Stepwise changes to an antibody against a plasmid stabilization protein

The target was a plasmid stabilization protein from the DPANN group, possibly a single domain of it.

Target sequence: MYEIFLQPPAEHFIKNLIKEKQKKILDKIEELSENPQKGHELLGRLKGLRSLRIDTYRVIYKIKSAKLIVYVLSVGNRGNVYSKNIQNP

Starting antibody Fv, with its heavy chain (HC) and light chain (LC) each numbered sequentially: VH: EVQLQQSGAELVKPGASVKLSCTSSGFDFTKNPIQWVKQRPEEGLEWIGRIAPKFLYIKYDPKFQGKATITVDTSSNTAYLQLNSLTSEDTALYYCTRGRDGRPYIFAYWGQGTLVTVSA VL: DIQMTQSPASLSASVGETVTITCRASGNINNRVSWFQQKQGKSPQLLVYSASNLVDGVPSRFSGSGSGTQYSLKINSLQPEDFGTYYCQHISTYLVTFGGGTKLEIK

In silico complex, binder last:
Amino acid sequence: MYEIFLQPPAEHFIKNLIKEKQKKILDKIEELSENPQKGHELLGRLKGLRSLRIDTYRVIYKIKSAKLIVYVLSVGNRGNVYSKNIQNP
Amino acid sequence: EVQLQQSGAELVKPGASVKLSCTSSGFDFTKNPIQWVKQRPEEGLEWIGRIAPKFLYIKYDPKFQGKATITVDTSSNTAYLQLNSLTSEDTALYYCTRGRDGRPYIFAYWGQGTLVTVSA
Amino acid sequence: DIQMTQSPASLSASVGETVTITCRASGNINNRVSWFQQKQGKSPQLLVYSASNLVDGVPSRFSGSGSGTQYSLKINSLQPEDFGTYYCQHISTYLVTFGGGTKLEIK
């Protein structure tokens, strides 16, 4: 199983949600530990990253297959998550 | 050195509740889920559930939903297992366990176990 | 949901023998298998994770193998301290499931 690391932008976004929405998002993020390929690949300046869809939210993440790590870089609303400066570890 | 210290044995009556504790030392308590495991005499091991202390993210085996309640106190590095409406089926040894850095889902460190005896 | 069938339920062997304990899953579990040793009156101890990764400090006479639905724990050159009960475990994001256990008795 892949280890999931939430980066600070993703943590901060999730922390500000009501508990019901936090759980919905965390359940879907945890599925990436078994199936990291679940989100679709991104193009352009976000090439090499993936997006997982959860209702109106999007989870931007990167797979490190050699280390069995998923970095969750950002979580946000679909209308603005792709326009953020996303730090790639 | 990583250690998980569990509370002492409990003798309780049917219908009562009990709350068991598991105190962690030697690692960042919030970094890995704390898992709970039941072992009845002459029976195997059963997973009860886990809590990830960050966000208080909890999962239960469906068989323990409503029977067990898992909580944490991050200020004391302690996880708790509460068992409700006790019956003889709940007489068992209860373990807490957790993973290592980099492998949070493996059961690398175990507490010594807490024996719960449900007797009329 | 995945069922884990562990065999044999009990096993007697002499010091120096090689023994194999098997665990079969009801579906493909993608090497998400751990093996534990539990000695009488003690907590379980992790031996192997991810089907074949030996935990640091566990003797090299222990090895895990398998893929898909069939997994094994092998103990070469059995020692007196190896007696006890062995469990396989499957881990998923939904559930953690243990096999029924194998009691290993040394002749």
């Amino acid at each position: 199983m892949y280890e999931i690391f939430l980066q600070p932008p993703a943590e901060h976004f999730i922390k500000n949600l009501i508990k019901e929405k936090q759980k919905k998002i965390l359940d879907k993020i945890e599925e990436l530990s078994e199936n990291p390929q679940k989100g679709h690949e991104l193009l352009g300046r976000l090439k090499g990253l993936r997006s997982l869809r959860i209702d109106t939210y999007r989870v931007i993440y990167k797979i490190k297959s050699a280390k069995l790590i998923v970095y969750v870089l950002s979580v946000g609303n679909r209308g603005n998550v792709y326009s953020k400066n996303i730090q790639n570890p | 050195e990583v250690q998980l210290q569990q509370s002492g044995a409990e003798l309780v009556k049917p219908g009562a509740s009990v709350k068991l504790s598991c105190t962690s030392s030697g690692f960042d308590f919030t970094k890995n889920p704390i898992q709970w495991v039941k072992q009845r005499p002459e029976e195997g091991l059963e997973w009860i559930g886990r809590i990830a202390p960050k966000f208080l993210y909890i999962k239960y085996d469906p068989k323990f939903q409503g029977k067990a309640t898992i909580t944490v106190d991050t200020s004391s590095n302690t996880a708790y297992l509460q068992l409700n409406s006790l019956t003889s089926e709940d007489t068992a040894l209860y373990y807490c366990t957790r993973g290592r850095d980099g492998r949070p889902y493996i059961f690398a460190y175990w507490g010594q176990g807490t024996l719960v005896t449900v007797s009329a | 949901d995945i069922q884990m069938t562990q065999s044999p339920a009990s096993l007697s062997a002499s010091v120096g023998e090689t023994v194999t304990i098997t665990c079969r899953a009801s579906g493909n579990i993608n090497n998400r298998v751990s093996w534990f040793q539990q000695k009488q009156g003690k907590s379980p101890q992790l031996l192997v994770y991810s089907a074949s990764n030996l935990v640091d400090g566990v003797p090299s006479r222990f090895s895990g193998s398998g893929s898909g639905t069939q997994y094994s724990l092998k103990i070469n050159s059995l020692q007196p301290e190896d007696f006890g009960t062995y469990y396989c475990q499957h881990i998923s994001t939904y559930l953690v499931t243990f096999g029924g256990g194998t009691k290993l008795e040394i002749k």

All structures and binding outcomes here were computed predictions, not measurements.

The first step, LC R32G, was predicted to be damaging relative to the starting design. Arg32 in CDR-L1 had rested against target Met1 and Glu34, whereas glycine only grazed Met1. HC Tyr105 also lost its hold on Met1. New salt bridges from HC Lys59 to target Asp27 and from HC Arg103 to target Glu3 evidently did not make up for the missing side chain, so the starting design remained the running best.

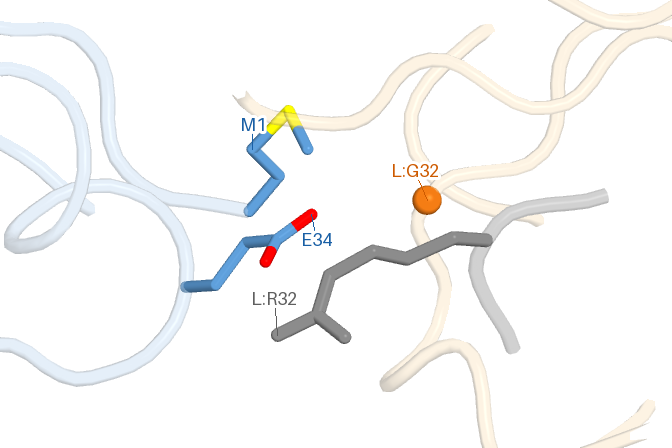
LC R32G is shown beside target Met1 and Glu34, with the old side chain in gray, the new one in orange and target residues in blue. These views use one predicted model apiece and draw its polar contacts as dashes; some don't hold up in repeat predictions, and the text doesn't count them.

With LC S92D, predicted affinity fell sharply. Ser92 in CDR-L3 had only brushed target Met1 and Glu34, and the aspartate variant could not be placed reliably on the target. Repulsion from Glu34 was a plausible cause, though one that could not be checked without a pose. Serine stayed.

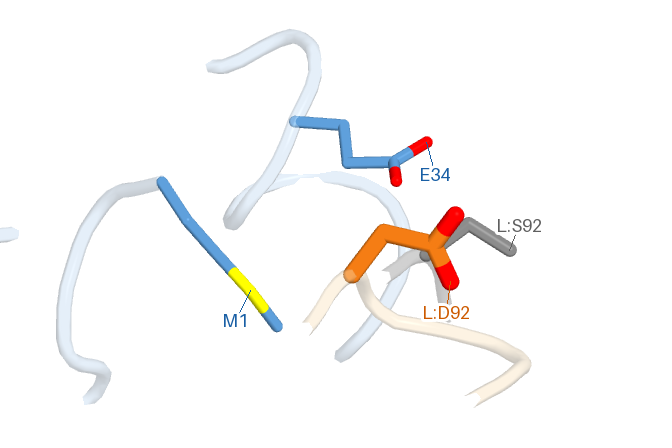
LC S92D is shown with target Met1 and Glu34.

HC P104S was predicted to be highly advantageous. Proline in CDR-H3 had simply leaned on Glu3, in a strand of the target, while serine hydrogen-bonded to it through both backbone and side chain. Proline has neither a backbone NH nor a hydroxyl to donate, which probably explained the gain. HC Tyr105 also picked up packing and a hydrogen bond with target Ser33, although HC Tyr57 stopped packing on target Glu30. This design became the running best.

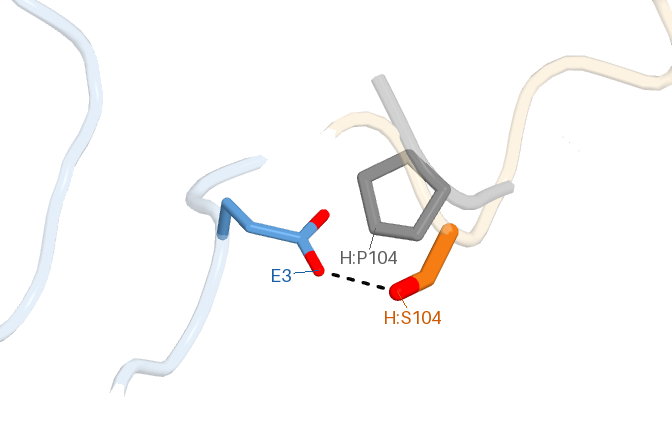
HC P104S is shown with target Glu3.

HC F55N was expected to hurt badly. Phe55 in CDR-H2 had nestled among target Leu6, Glu11, Ile14, Lys15 and Leu26, with a backbone hydrogen bond to Lys19. The asparagine variant had no dependable binding pose. A small polar amide was probably a poor cover for a patch made of aliphatic residues and the carbon stems of charged ones, and the change was dropped.

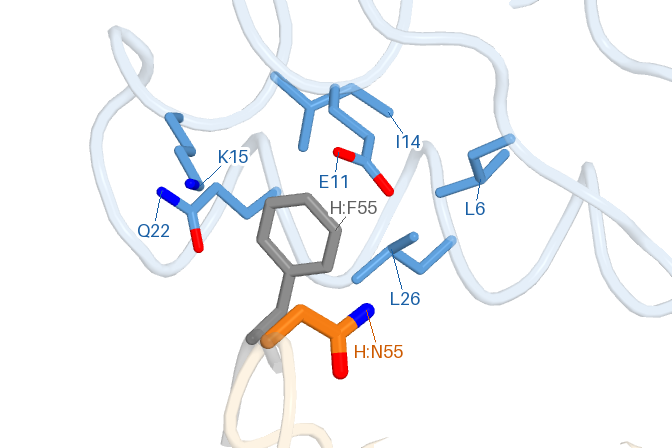
HC F55N is laid onto the earlier design's pose, among target Leu6, Glu11, Ile14, Lys15, Gln22 and Leu26.

Predicted affinity rose with HC A52L. Neither alanine nor leucine at this CDR-H2 position made lasting contact with the target, so the contacts offered no explanation. The larger side chain may have steadied the loop carrying HC Phe55 and Tyr57. Leucine joined the running best.

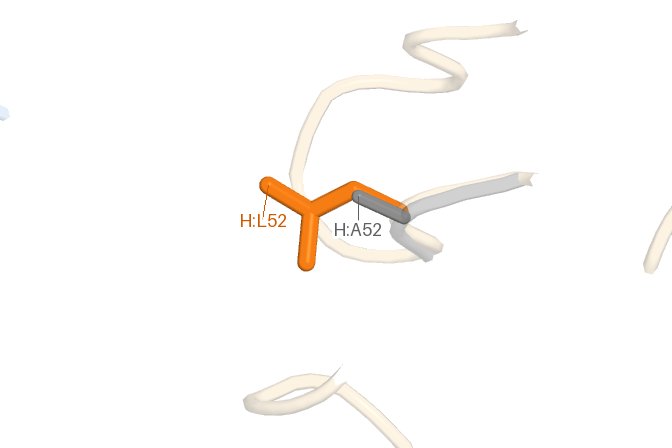
HC A52L is shown, with no target residue near enough to draw.

The next step, HC Y105W, was predicted to be advantageous. Tyrosine in CDR-H3 had lain against target Met1, Glu30 and Ser33 and hydrogen-bonded to Glu30. Tryptophan kept that packing but formed its hydrogen bonds with Ser33 and the backbone of target Tyr2, while HC Tyr57 regained its packing on Glu30. The broader indole ring seemed well suited to this meeting of strand and helix, and it was carried forward.

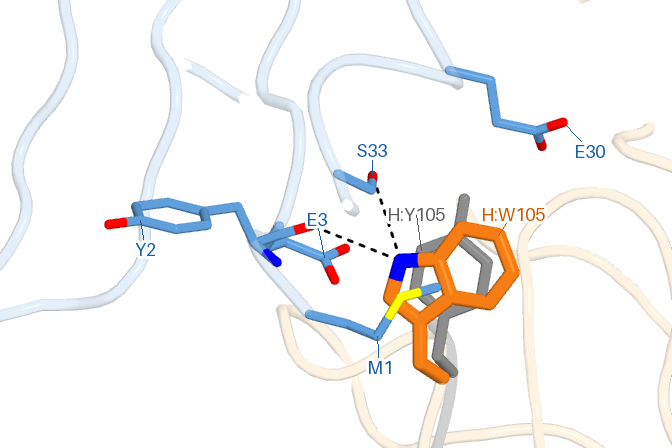
HC Y105W is shown with target Met1, Tyr2, Glu3, Glu30 and Ser33.

HC K54E was predicted to be tolerated, with no clear gain or loss. Lys54 in CDR-H2 had packed and formed a salt bridge with target Glu11, and its backbone had hydrogen-bonded to target Lys15. Glutamate packed on both residues but brought a like charge close to Glu11. HC Lys31 formed a new salt bridge to Glu11, which may have offset the reversal. The running best kept its lysine.

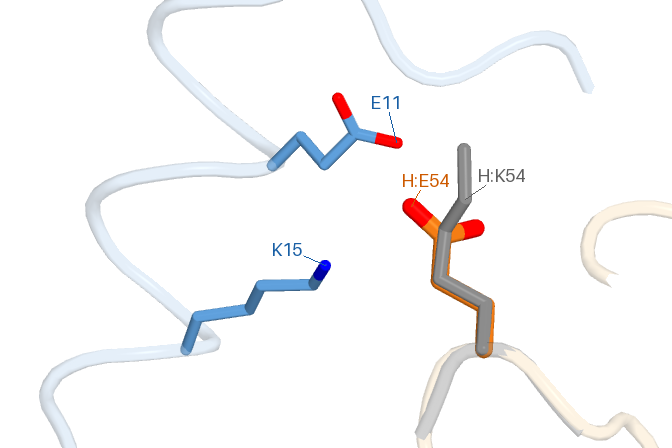
HC K54E is shown with target Glu11 and Lys15.

HC I58G lowered predicted affinity. Ile58 in CDR-H2 had merely skimmed target Lys23, and glycine made no stable contact. The larger losses lay elsewhere: HC Tyr57 gave up its packing and hydrogen bond with target Glu30, and HC Trp105 its bond to the target Tyr2 backbone, although LC Tyr94 gained packing on target Glu31. A flexible glycine probably supported the adjacent tyrosine less well, and isoleucine was retained.

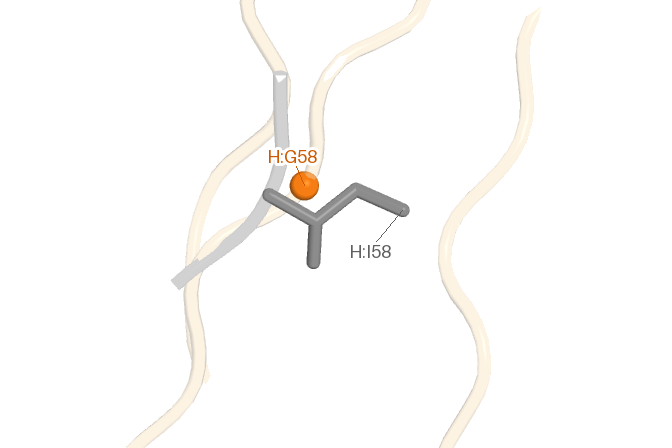
HC I58G is shown, with no target residue within drawing range.

HC I106G was predicted to be severely damaging. Neither residue at this CDR-H3 position touched the target consistently, and the variant even added packing of HC Arg103 on target Glu3 and of LC Ile91 on target Met1. The contacts therefore did not account for the drop. Isoleucine may have braced the loop that presented HC Ser104 and Trp105. The running best was unchanged.

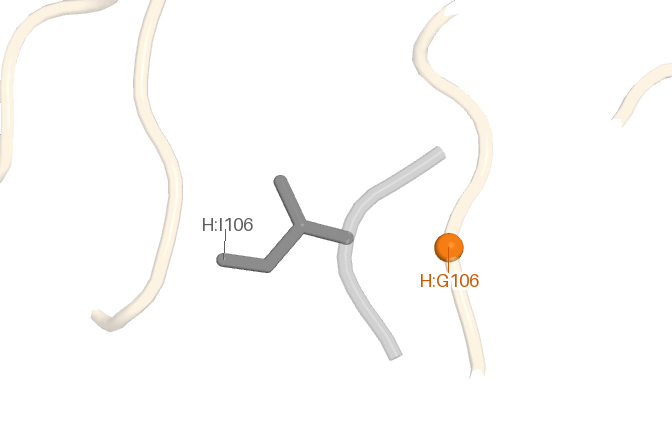
HC I106G is shown without target residues, as none is close enough.

HC K31E, LC N30R and LC T93V, made together, were expected to help. The first two, in CDR-H1 and CDR-L1, had no persistent target contact before or after. In CDR-L3, valine preserved threonine's packing on target Glu30 and Glu34 and its backbone hydrogen bond to Glu34, losing the bond made by the hydroxyl. LC Arg32 gained a hydrogen bond to the Glu34 backbone. No single change could be credited, and all three entered the running best.

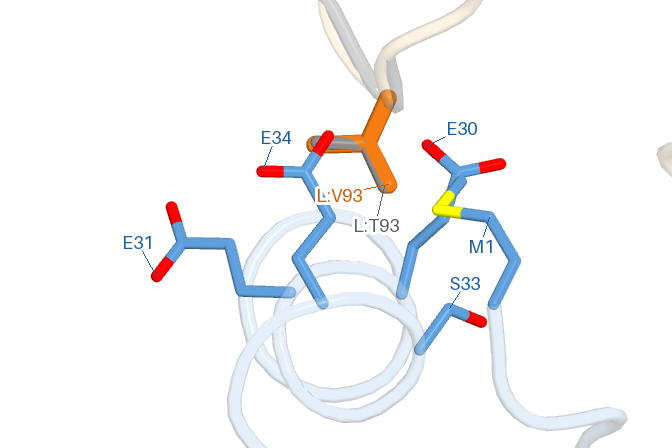
LC T93V is shown with target Met1, Glu30, Glu31, Ser33 and Glu34.

Predicted affinity fell with HC F55I. Isoleucine still lay against target Glu11, Lys15 and Leu26, but lacked phenylalanine's contacts with Leu6 and Ile14 and its backbone bond to Lys19. A new backbone hydrogen bond from HC Lys54 to target Lys15 and a salt bridge from HC Lys59 to target Asp27 did not compensate. Taken with the asparagine result, this suggested that the patch needed reach as well as hydrophobicity. Phenylalanine stayed.

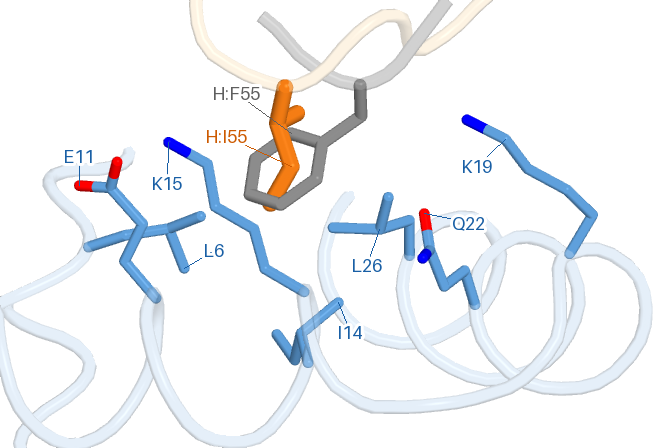
HC F55I is shown with target Leu6, Glu11, Ile14, Lys15, Lys19, Gln22 and Leu26.

HC S104D was expected to hurt. Aspartate kept the backbone hydrogen bond to target Glu3, but replaced serine's side-chain bond with a negative charge beside that glutamate. Of the residues tried here, only serine offered a side-chain donor, which likely explained why it fared best. It remained in the running best.

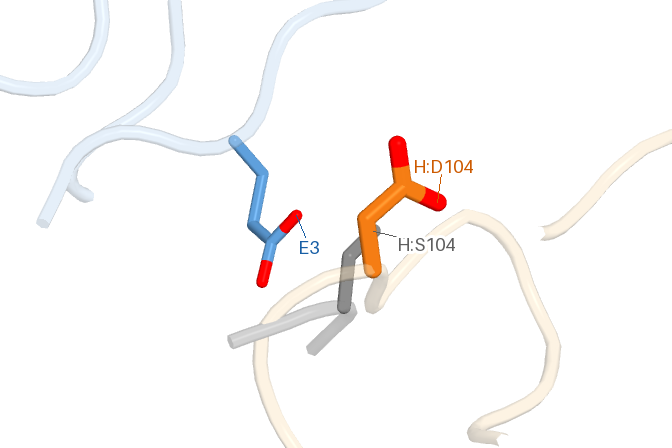
HC S104D is shown with target Glu3.

The combination of HC R50T, HC K54H and LC Y94M was predicted to be very damaging. In CDR-H2, Arg50 and Lys54 had formed salt bridges with target Glu30 and Glu11, respectively, and Tyr94 in CDR-L3 had hydrogen-bonded to target Glu31. No trustworthy pose emerged for the variant. The earlier tolerance at HC 54 cast more suspicion on the other two changes, but the blame could not be assigned, and none was kept.

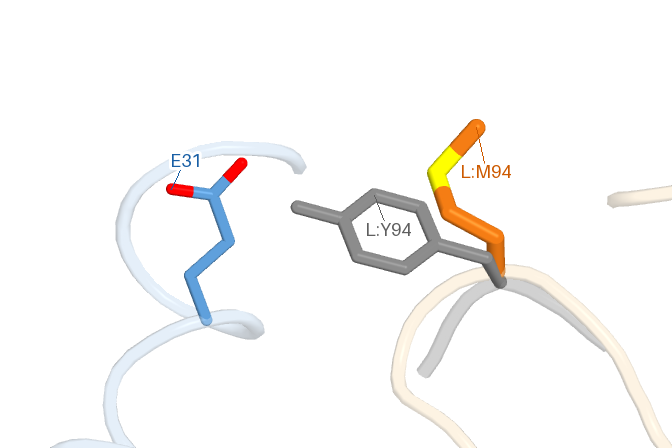
LC Y94M is laid onto the earlier design's pose, beside target Glu31.

LC V93K made predicted affinity fall steeply. Lysine kept valine's contacts and added packing on target Glu31 and a salt bridge to target Glu34. However, HC Trp105 lost its packing on target Glu30 and Ser33 and its bond to the Tyr2 backbone, and HC Glu31 came near the like charge of target Glu11. The long side chain seemed to win its salt bridge by disturbing the wider fit, so valine was retained.

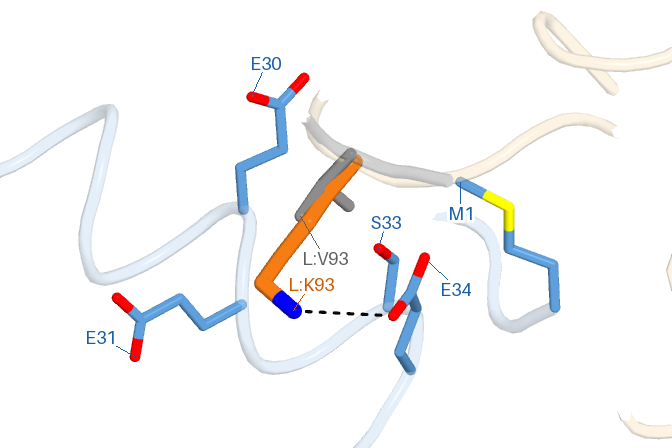
LC V93K is shown with target Met1, Glu30, Glu31, Ser33 and Glu34.

HC N32I left predicted affinity about level. Neither asparagine nor isoleucine at this CDR-H1 position engaged the target steadily. HC Trp105 lost its hydrogen bond to the target Tyr2 backbone, which suggested that this bond alone was not decisive. The change was not adopted.

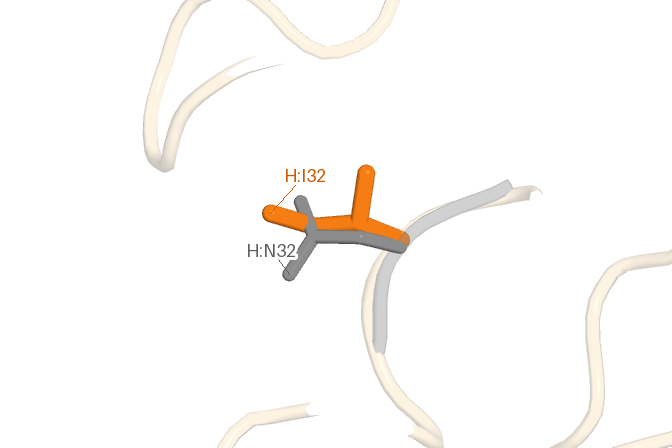
HC N32I is shown, with no target residue close enough to appear.

HC L56W was predicted to be tolerated, with no evident benefit. Leucine and tryptophan alike made only glancing contact with target Lys19, so the added bulk in CDR-H2 apparently found nothing more to grip. The running best kept leucine.

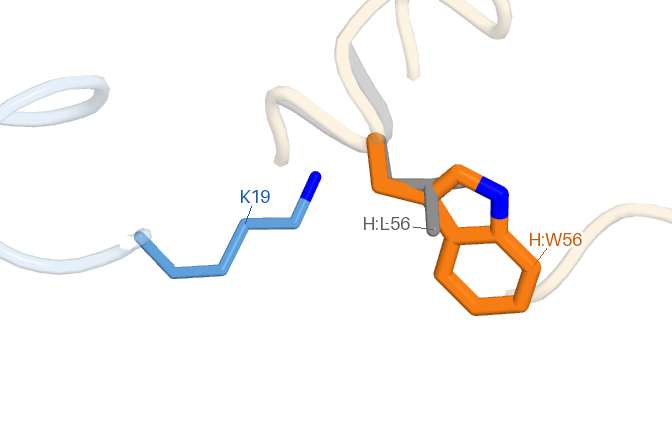
HC L56W is shown with target Lys19.

LC V93S was predicted to be damaging. Serine held on to the packing on target Glu30 and the backbone bond to target Glu34, but no longer packed on Glu34. HC Tyr57 gained packing on target Lys23 and HC Lys59 a salt bridge to target Asp27, while HC Glu31 again approached target Glu11. With serine seemingly too small and lysine too long, the site appeared to suit a compact, branched residue such as threonine or valine. Valine stayed.

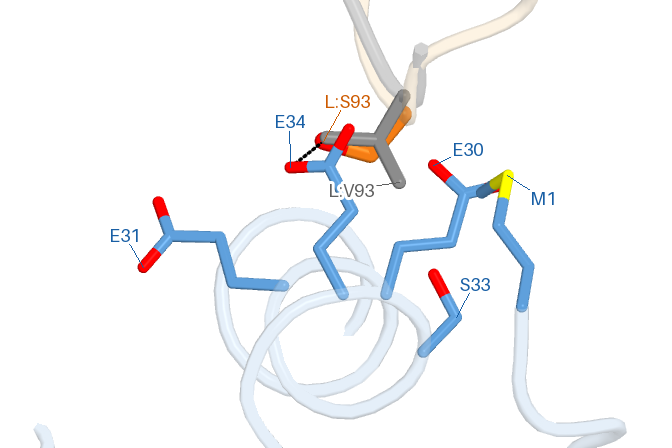
LC V93S is shown with target Met1, Glu30, Glu31, Ser33 and Glu34.

The best design overall carried HC K31E, A52L, P104S and Y105W with LC N30R and T93V. Its modelled interface was confident, and its predicted affinity was far above that of the start.

Its sequence was: VH: EVQLQQSGAELVKPGASVKLSCTSSGFDFTENPIQWVKQRPEEGLEWIGRILPKFLYIKYDPKFQGKATITVDTSSNTAYLQLNSLTSEDTALYYCTRGRDGRSWIFAYWGQGTLVTVSA VL: DIQMTQSPASLSASVGETVTITCRASGNIRNRVSWFQQKQGKSPQLLVYSASNLVDGVPSRFSGSGSGTQYSLKINSLQPEDFGTYYCQHISVYLVTFGGGTKLEIK

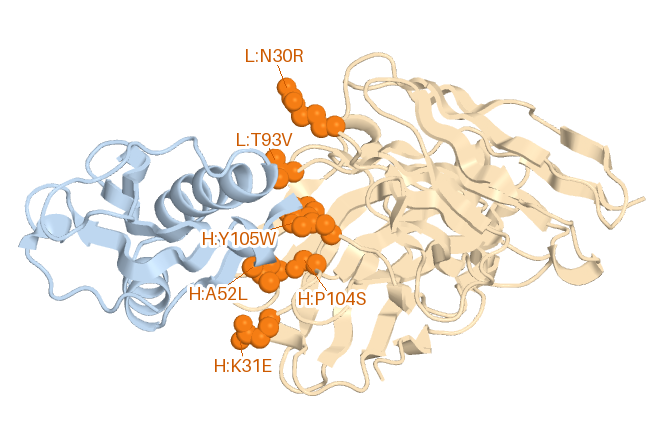
The whole final complex is shown with the target in pale blue, the binder in pale orange and the side chains that differ from the start as orange spheres.

The predictions favored a large aromatic ring at HC 55 for the patch around target Leu6, Ile14 and Leu26, tryptophan at HC 105 against target Met1, Glu30 and Ser33, and a small, neutral hydrogen-bond donor at HC 104 facing target Glu3. Near target Glu34, they favored keeping LC Arg32 and a compact, branched side chain at LC 93. HC Arg50, Tyr57 and Lys59 met the acidic helix around target Glu30, and LC Tyr94 bonded to target Glu31, though none of these was tested alone. HC 32, 54 and 56 tolerated the replacements tried.

The predictions disfavored aspartate at HC 104 or LC 92, next to target glutamates, smaller side chains at HC 55, and lysine at LC 93 despite its salt bridge. They also favored keeping hydrophobic bulk at HC 52, 58 and 106, which made little or no target contact but may have held the binding loops in shape; glycine at either of the last two was expected to hurt.